Antibody variants against a Streptomyces nucleic acid-binding protein

Target, a nucleic acid-binding protein from Streptomyces: MATYDFPQDLRDAQLALHQTRAAYEEYARTLPWSAEPLPGWEAEKQLHSGFRSSKPDSPGYTEEQHAEVARFRAELLELSSTVTTHPFWKQVERGQVVDARMRLKHQHEASEAV

Starting antibody Fv, numbered sequentially along each chain: VH: EVQLVQSGAEVKKPGSSVKVSCKASGGSFSVFTISWVRQAPGQGLEWMGAIRPSTGKTNYAQKFQGRVTITADESTSTAYMELSSLRSEDTAVYYCARAFTRPDNIDYWGQGTLVTVSS VL: NFMLTQPHSVSESPGKTVTISCTRSSGSIGALFVQWYQQRPGSAPTTVIYEGSKRPSGVPDRFSGSIDSSSNSASLTISGLKTEDEADYYCQSYDPSTNSLVFGGGTKLTVL

Here is the predicted structure of the unmutated complex.
């Protein structure tokens, strides 16, 4: 059982943050490997550390892709700020704040298991 | 369970204004975006605008810019849409819809509010 | 900005499969997520597909969403059609250049 009674608005903000981050990561997998156009390279063996995998040329992001990334980043920033600056944290014993934040951050894992 | 409950049907005269309410229950209000979408008889869905209640930030469709005002009251978990200078072509069912912080991810819709504009 | 175009109507028999298209007029369909809504007569819309292909809880897996870059379109596919699937269906995306939602014109599905 959680040792903290998180307010509903804080729980919802953390869930929204988790889901928005997951959606951004999914979107990002559809993007070119670089935001700006860059040349690719062929695979090669490195002298000391093994292997450098190949990359195709990157066309960079389109205007729409840049805008969508900016929109995701702005939403993630707002949600992160909402969670981190919530008044609830002032009610938590100073020595327990790190643990409380970790438990809130992982609450969705218990929900997903159900 | 999240529900969005809207105010009742309205009959309005041309040139007047209407204000429709949308009360959220069963979930948090402040971290979501509330959109307003209308549907004229026999027509499709038309987005009007949205508000993020936690910040008060609004976006309006260009077509409604200057005529629509969307507001929210976090203490009552209620959003409002006011449309001014009503015309007969504004006769429609007006829906509120909730999304996560990004307005494109709508998860719940209100039941709709019929606004009839007749002379 | 862009438009989303849907066929006005489609029909199919119970138990069969129907596909409803949603074609983007300019820009790439794959650059943004696409949502799908079902609206039964006299009722509010409900979400059946979000973020391109995900289903809300309670929506059966016979509803699926996909995109096709070559036709610049998204598709809603309903397999095992049931009479309760008779409804209007709308696609929707977000236009970041105008910060607005864009809905398709809607498709009336008739289940004969």
């Amino acid at each position: 059982m959680a040792t903290y009674d998180f307010p509903q608005d804080l729980r919802d903000a953390q869930l929204a943050l988790h889901q928005t981050r997951a959606a951004y990561e999914e979107y990002a997998r559809t993007l070119p490997w670089s935001a700006e156009p860059l040349p690719g390279w062929e695979a090669e063996k490195q002298l000391h550390s093994g292997f450098r995998s190949s990359k195709p040329d990157s066309p960079g992001y389109t205007e729409e892709q840049h805008a969508e990334v900016a929109r995701f980043r702005a939403e993630l920033l707002e949600l992160s700020s909402t969670v981190t600056t919530h008044p609830f944290w002032k009610q938590v014993e100073r020595g327990q704040v790190v643990d409380a934040r970790m438990r809130l951050k992982h609450q969705h894992e218990a929900s997903e298991a159900v | 369970e999240v529900q969005l409950v809207q105010s009742g049907a309205e009959v309005k005269k041309p040139g007047s204004s209407v204000k429709v309410s949308c009360k959220a229950s069963g979930g948090s209000f402040s971290v979501f975006t509330i959109s307003w979408v209308r549907q004229a008889p026999g027509q499709g869905l038309e987005w009007m605008g949205a508000i993020r209640p936690s910040t008060g930030k609004t976006n309006y469709a260009q077509k409604f810019q200057g005529r629509v005002t969307i507001t929210a009251d976090e203490s009552t978990s209620t959003a409002y849409m006011e449309l001014s200078s009503l015309r007969s072509e504004d006769t429609a069912v007006y829906y509120c819809a909730r999304a996560f912080t990004r307005p494109d991810n709508i998860d719940y819709w209100g039941q709709g509010t019929l606004v009839t504009v007749s002379s | 900005n862009f438009m989303l175009t849907q066929p006005h109507s489609v029909s199919e028999s119970p138990g069969k499969t129907v596909t409803i298209s949603c074609t983007r007029s300019s820009g790439s369909i794959g650059a943004l997520f696409v949502q799908w809504y079902q609206q039964r007569p006299g009722s509010a819309p409900t979400t059946v597909i979000y973020e391109g292909s995900k289903r809300p809880s309670g929506v059966p897996d016979r509803f699926s969403g996909s995109i096709d870059s070559s036709s610049n379109s998204a598709s809603l596919t309903i397999s095992g059609l049931k009479t309760e699937d008779e409804a209007d269906y709308y696609c929707q995306s977000y236009d970041p250049s105008t910060n607005s939602l864009v809905f398709g014109g809607g498709t009336k599905l008739t289940v004969l």

All structures and binding outcomes here are computational predictions, not measurements.

1. Q: What do VH G27I and VH T33Y, both in CDR-H1, do to the starting design? A: Together they are predicted to strengthen binding. VH Thr33 has no stable contact with the target, whereas the longer tyrosine reaches target Glu75 with a hydrogen bond. VH position 27 only grazes target Asp12 as either glycine or isoleucine. The tyrosine is the likelier contributor, though neither change is tested alone. This candidate becomes the working design.

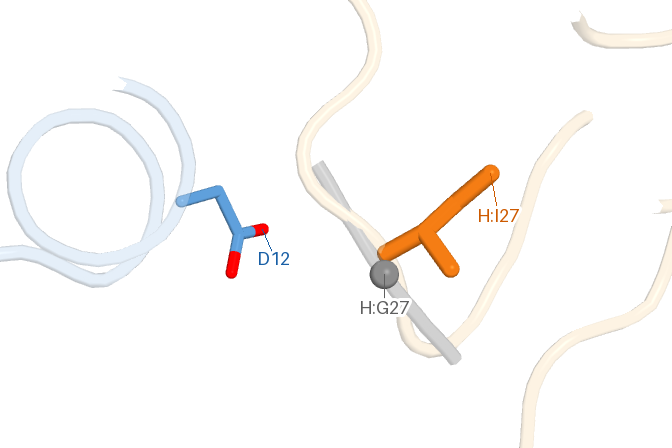
VH G27I near target Asp12, with the old residue gray, the new one orange and target residues blue. Each close-up shows one of several predicted models, with close polar atoms joined by dashes; a bond that most other predictions lack is treated as absent in the text.

2. Q: How does VH S28R, in the same loop, fare? A: This candidate is predicted to bind far worse. VH Ser28 sits against target Asp12 and makes a backbone hydrogen bond to it. Arginine might seem suited to an acidic neighbor, but the candidate has no reliable pose, perhaps because this close approach leaves little room. Serine stays.

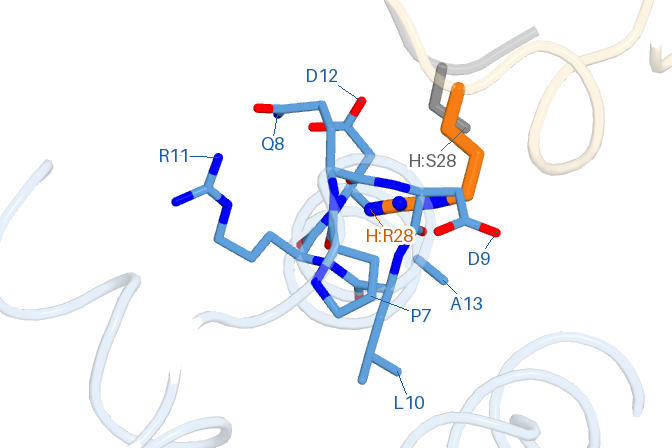
VH S28R laid onto the earlier design's pose, near target Asp9, Arg11 and Asp12.

3. Q: What if VH I27G restores the glycine while VH S54R alters CDR-H2? A: The pair is expected to enhance affinity. VH Ser54 makes no lasting contact, but arginine forms a salt bridge with target Glu78 and both touches and hydrogen-bonds to target Thr82. A long, positive side chain plausibly suits this acidic helix. VH position 27 remains at the fringe, suggesting that isoleucine adds little. Both changes enter the working design.

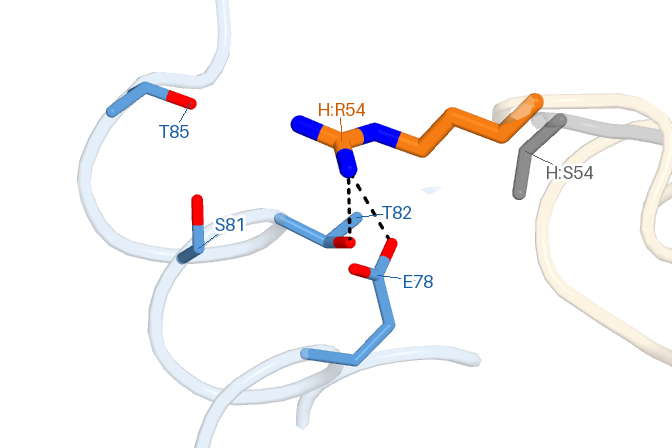
VH S54R with target Glu78, Ser81, Thr82 and Thr85.

4. Q: What is the effect of VH T101K in CDR-H3? A: It is predicted to weaken binding greatly. In the working design, VH Thr101 rests on target Ala16. With lysine, the antibody cannot be placed with confidence, so the new contacts are unknown. A long, charged side chain may fit poorly against this small nonpolar residue. The change is dropped.

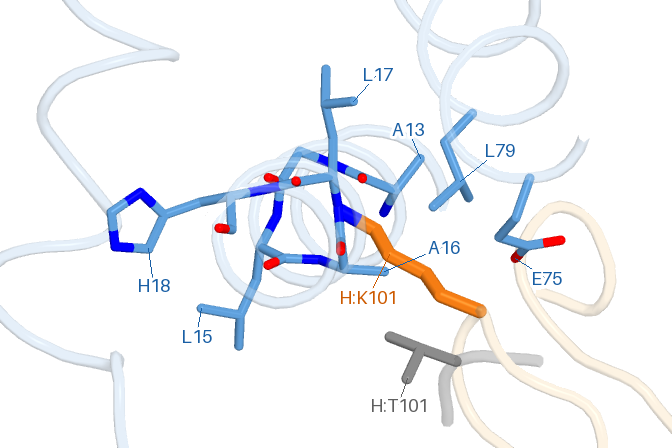
VH T101K laid onto the earlier design's pose, near target Ala16, Glu75 and Leu79.

5. Q: And VH R102V, one position along? A: Valine here is expected to reduce affinity. Both side chains lie against target Arg71, Phe72 and Glu75, but only arginine forms a salt bridge with target Glu68. VH Arg54 also loses its salt bridge and hydrogen bond, although VH Tyr33 regains a hydrogen bond to target Glu75. The losses seem to outweigh any relief from removing a positive charge beside target Arg71. VH Arg102 is retained.

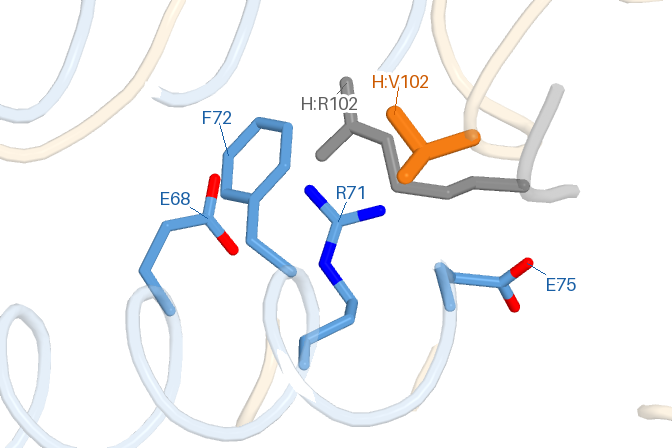
VH R102V with target Glu68, Arg71, Phe72 and Glu75.

6. Q: What happens with VL P96H in CDR-L3? A: The candidate is predicted to bind better. Proline touches only target Ala67. Histidine keeps that contact, extends to target Glu68 and Arg71, and hydrogen-bonds to both the backbone and the side chain of Glu68. Its ability to donate hydrogen bonds, which proline lacks, probably helps offset some packing lost at VH Phe32 and Arg52. The change joins the working design.

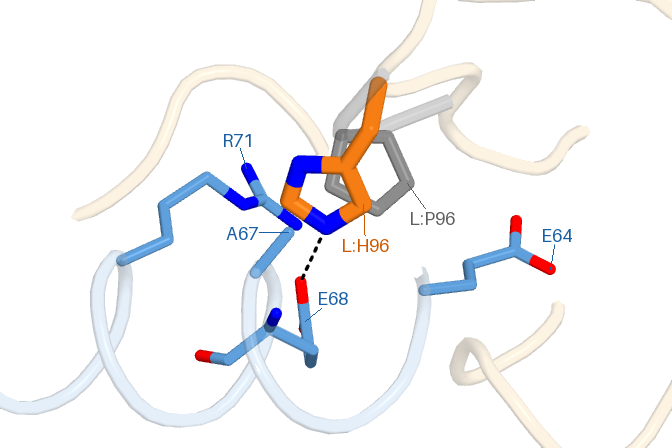
VL P96H with target Glu64, Ala67, Glu68 and Arg71.

7. Q: How does VH S28N combine with VL K54W in CDR-L2? A: The combination is predicted to weaken binding sharply, and the antibody adopts a different pose. VH Ser28 lies against target Asp9 and Asp12, while the asparagine merely brushes target Tyr27 and Thr30. VL Lys54 forms a salt bridge with target Glu26, but the uncharged tryptophan finds no stable partner. Either loss could unsettle the pose, and neither change is kept.

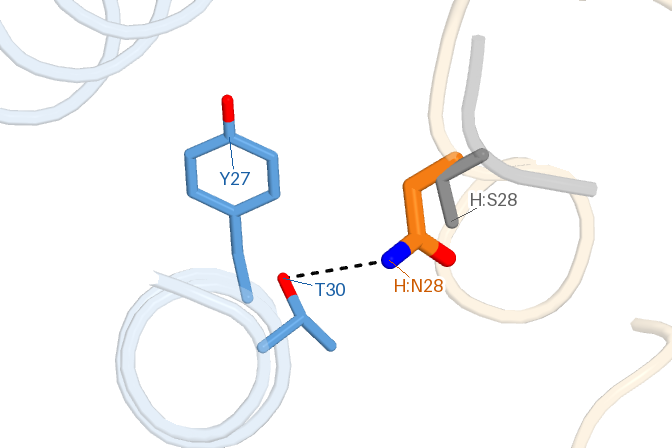
VH S28N near target Tyr27 and Thr30, with the old binder laid onto the new pose.

8. Q: What comes of pairing VH S28R with VL Y94E in CDR-L3? A: This pair is expected to reduce affinity greatly. In the working design, VH Ser28 meets target Asp9 and Asp12, and VL Tyr94 leans on target Arg71. Both new charges look complementary to those partners, yet no dependable pose emerges. VH S28R has a similar effect alone in candidate 2, so the glutamate's role is unknown. Both are set aside.

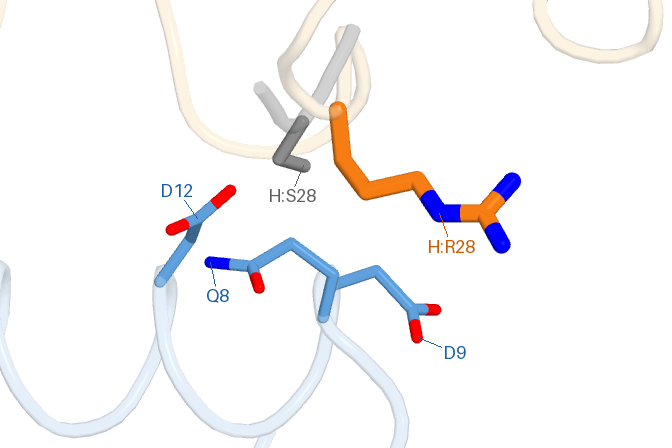
VH S28R with target Gln8, Asp9 and Asp12.

9. Q: What about VH R54H with VL H96W? A: The candidate is predicted to bind much worse. VH Arg54 at this stage simply rests against target Thr82, which histidine hardly reaches. In VL, tryptophan lies on target Glu63, Glu64 and Ala67, giving up the hydrogen bonds to Glu68 and the contact with Arg71. The larger ring seems a poor substitute for that polar fit, though the VH change may share responsibility. The working design stands.

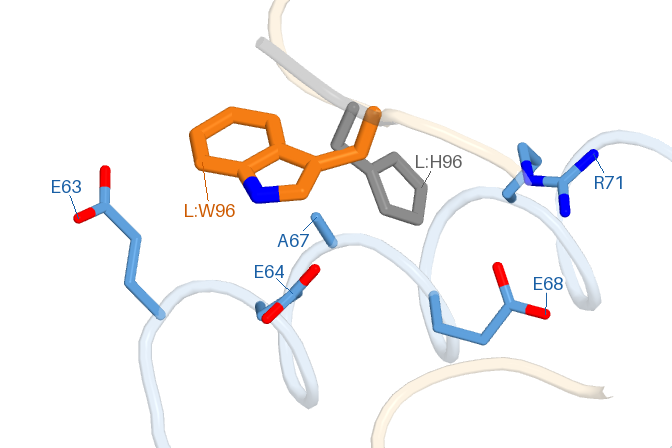
VL H96W with target Glu63, Glu64, Ala67, Glu68 and Arg71.

10. Q: How do VH F32Y in CDR-H1 and VH T101M in CDR-H3 affect the design? A: They are predicted to weaken binding. VH Phe32 contacts target Asp12, but tyrosine holds no consistent contact. Methionine gives up the threonine's packing on target Ala16 and only skims target Thr20 and Glu75. Nearby, VH Ser28 and Val31 lose their packing on target Asp9. Extra bulk at either position may displace the loops, and neither change is carried forward.

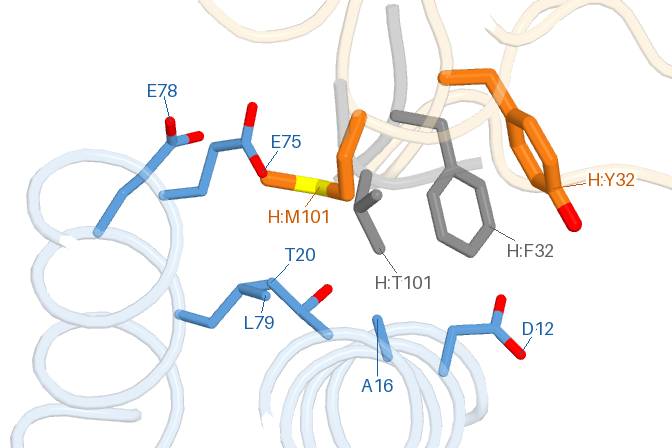
VH T101M and VH F32Y with target Asp12, Ala16, Thr20 and Glu75.

11. Q: What follows from VH V31F in CDR-H1 plus VL S28N in CDR-L1? A: These changes are expected to reduce affinity. VH Val31 touches target Asp9 and Ala13. Phenylalanine keeps Ala13, leaves Asp9 and reaches target Ala16, Leu79 and Thr82. VL position 28 only grazes target Glu64 either way. With the packing broader than before, the contacts do not explain the result. Both changes are dropped.

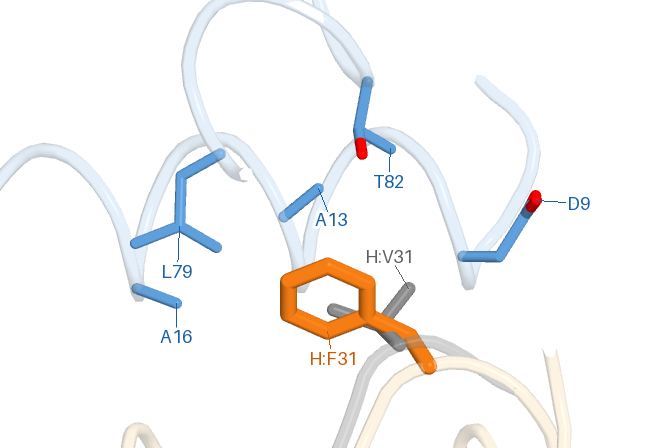
VH V31F with target Asp9, Ala13, Ala16, Leu79 and Thr82.

12. Q: Where does VH R54S lead when combined with VL F33Y in CDR-L1? A: To a candidate that is predicted to bind far worse. Serine loses the arginine's contact with target Thr82. VL Phe33 nestles among target Ala23, Glu26, Tyr27 and Phe72, whereas tyrosine instead hydrogen-bonds to the backbone of Ala23 and Tyr27. VH Ser28 also loses its hydrogen bond to target Asp12. Accommodating the hydroxyl may cost valuable ring packing, but the two changes cannot be separated. Neither is adopted.

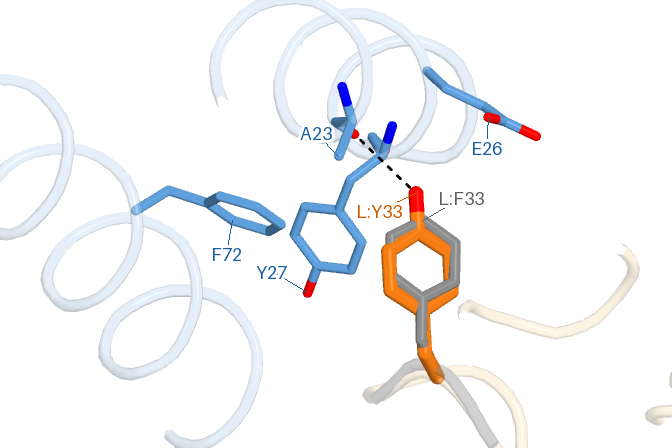
VL F33Y with target Ala23, Glu26, Tyr27 and Phe72.

13. Q: What do VH F32K and, in CDR-L1, VL G30H do together? A: They are predicted to weaken binding substantially. Lysine replaces the phenylalanine's packing on target Asp12 with a salt bridge. Where glycine scarcely meets target Tyr27, histidine lies against it and hydrogen-bonds to target Thr30. Elsewhere, however, VH Arg102 loses its salt bridge to target Glu68 and its packing on Glu75, so the local gains may come at the expense of CDR-H3. The working design is unchanged.

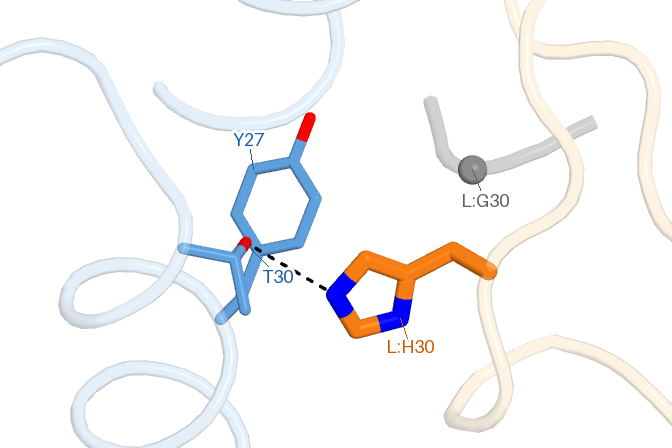
VL G30H with target Tyr27 and Thr30.

14. Q: How does VH T101S compare with the working design? A: It is predicted to bind about equally well. Serine, which lacks threonine's methyl group, trades packing on target Ala16 for a hydrogen bond to target Thr20, and VH Arg52 gains contact with target Glu78. The exchange appears roughly even, and threonine stays.

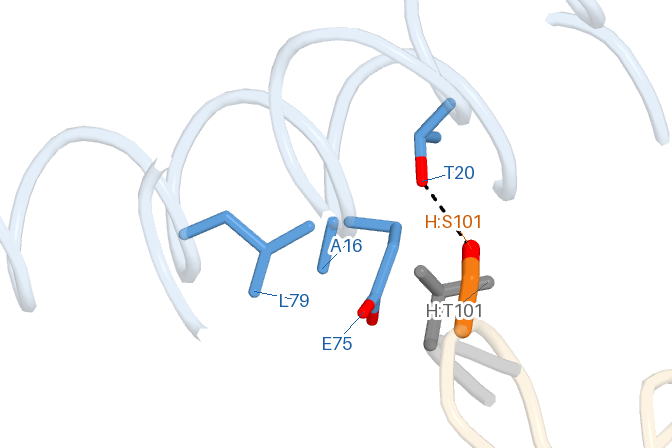
VH T101S with target Ala16, Thr20, Glu75 and Leu79.

15. Q: What happens when VH R54S accompanies VL F33L? A: The pair is expected to reduce affinity. Serine again loses contact with target Thr82. Leucine leaves the phenylalanine's site around target Ala23, Tyr27 and Phe72 and touches target Glu68 instead, while VH Ser28 loses its hold on target Asp12. Hydrophobicity alone may not replace a flat aromatic ring, although the loss of VH Arg54 could also account for the outcome. Neither change is kept.

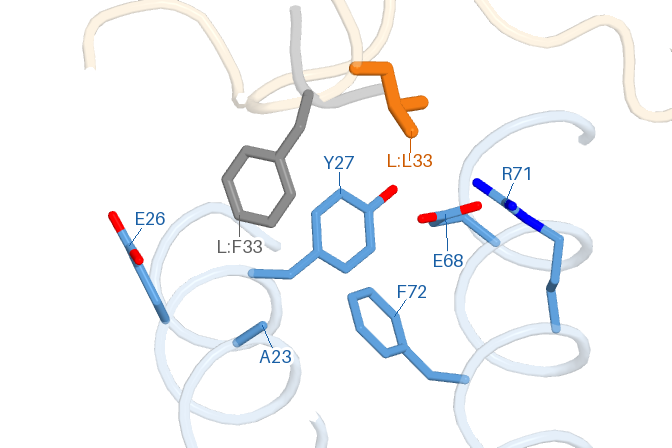
VL F33L with target Ala23, Tyr27, Glu68 and Phe72.

The best design overall is candidate 6, which carries VH T33Y, VH S54R and VL P96H and is predicted to bind far better than the start.

Final design: VH: EVQLVQSGAEVKKPGSSVKVSCKASGGSFSVFYISWVRQAPGQGLEWMGAIRPRTGKTNYAQKFQGRVTITADESTSTAYMELSSLRSEDTAVYYCARAFTRPDNIDYWGQGTLVTVSS VL: NFMLTQPHSVSESPGKTVTISCTRSSGSIGALFVQWYQQRPGSAPTTVIYEGSKRPSGVPDRFSGSIDSSSNSASLTISGLKTEDEADYYCQSYDHSTNSLVFGGGTKLTVL

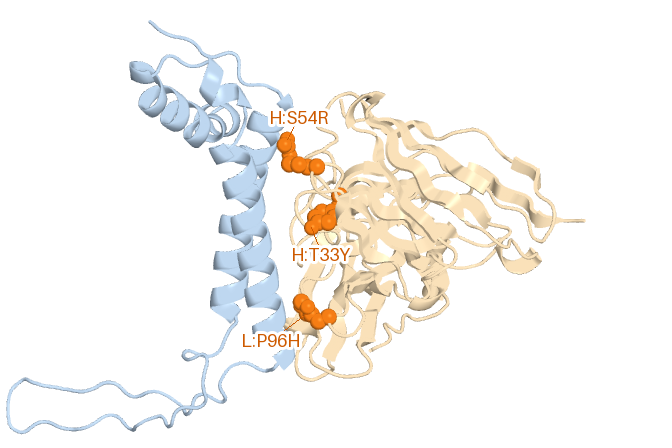
The final complex, with the target pale blue, the binder pale orange and the side chains that differ from the start as orange spheres.

On this helical, largely acidic surface, the predictions favor well-placed positive charges and hydrogen-bond donors. VH Arg52 pairs with target Glu75, VH Arg102 with target Glu68, VL Arg24 with target Glu64 and VL Lys54 with target Glu26, while VH Asp104 meets target Arg71. The clearest single gain is VL His96, which hydrogen-bonds to target Glu68. VH Tyr33 and Arg54 are less certain, since each arrives with another change and their polar contacts do not persist in the final model.

For packing, the predictions favor aromatic rings at VL Phe33, against target Ala23, Tyr27 and Phe72, and at VH Phe32 and VL Tyr94, though these are varied only in paired changes. VH Phe100, never varied, covers target Leu15, Ala16 and Gln19. Small side chains are preferred along that same helix: serine at VH 28, threonine or serine at VH 101 and possibly valine at VH 31.

The predictions argue against long, charged side chains at VH 28 and 101, against removing VH Arg102, and against adding contacts at the cost of those already made with target Asp12, Glu68 and Phe72.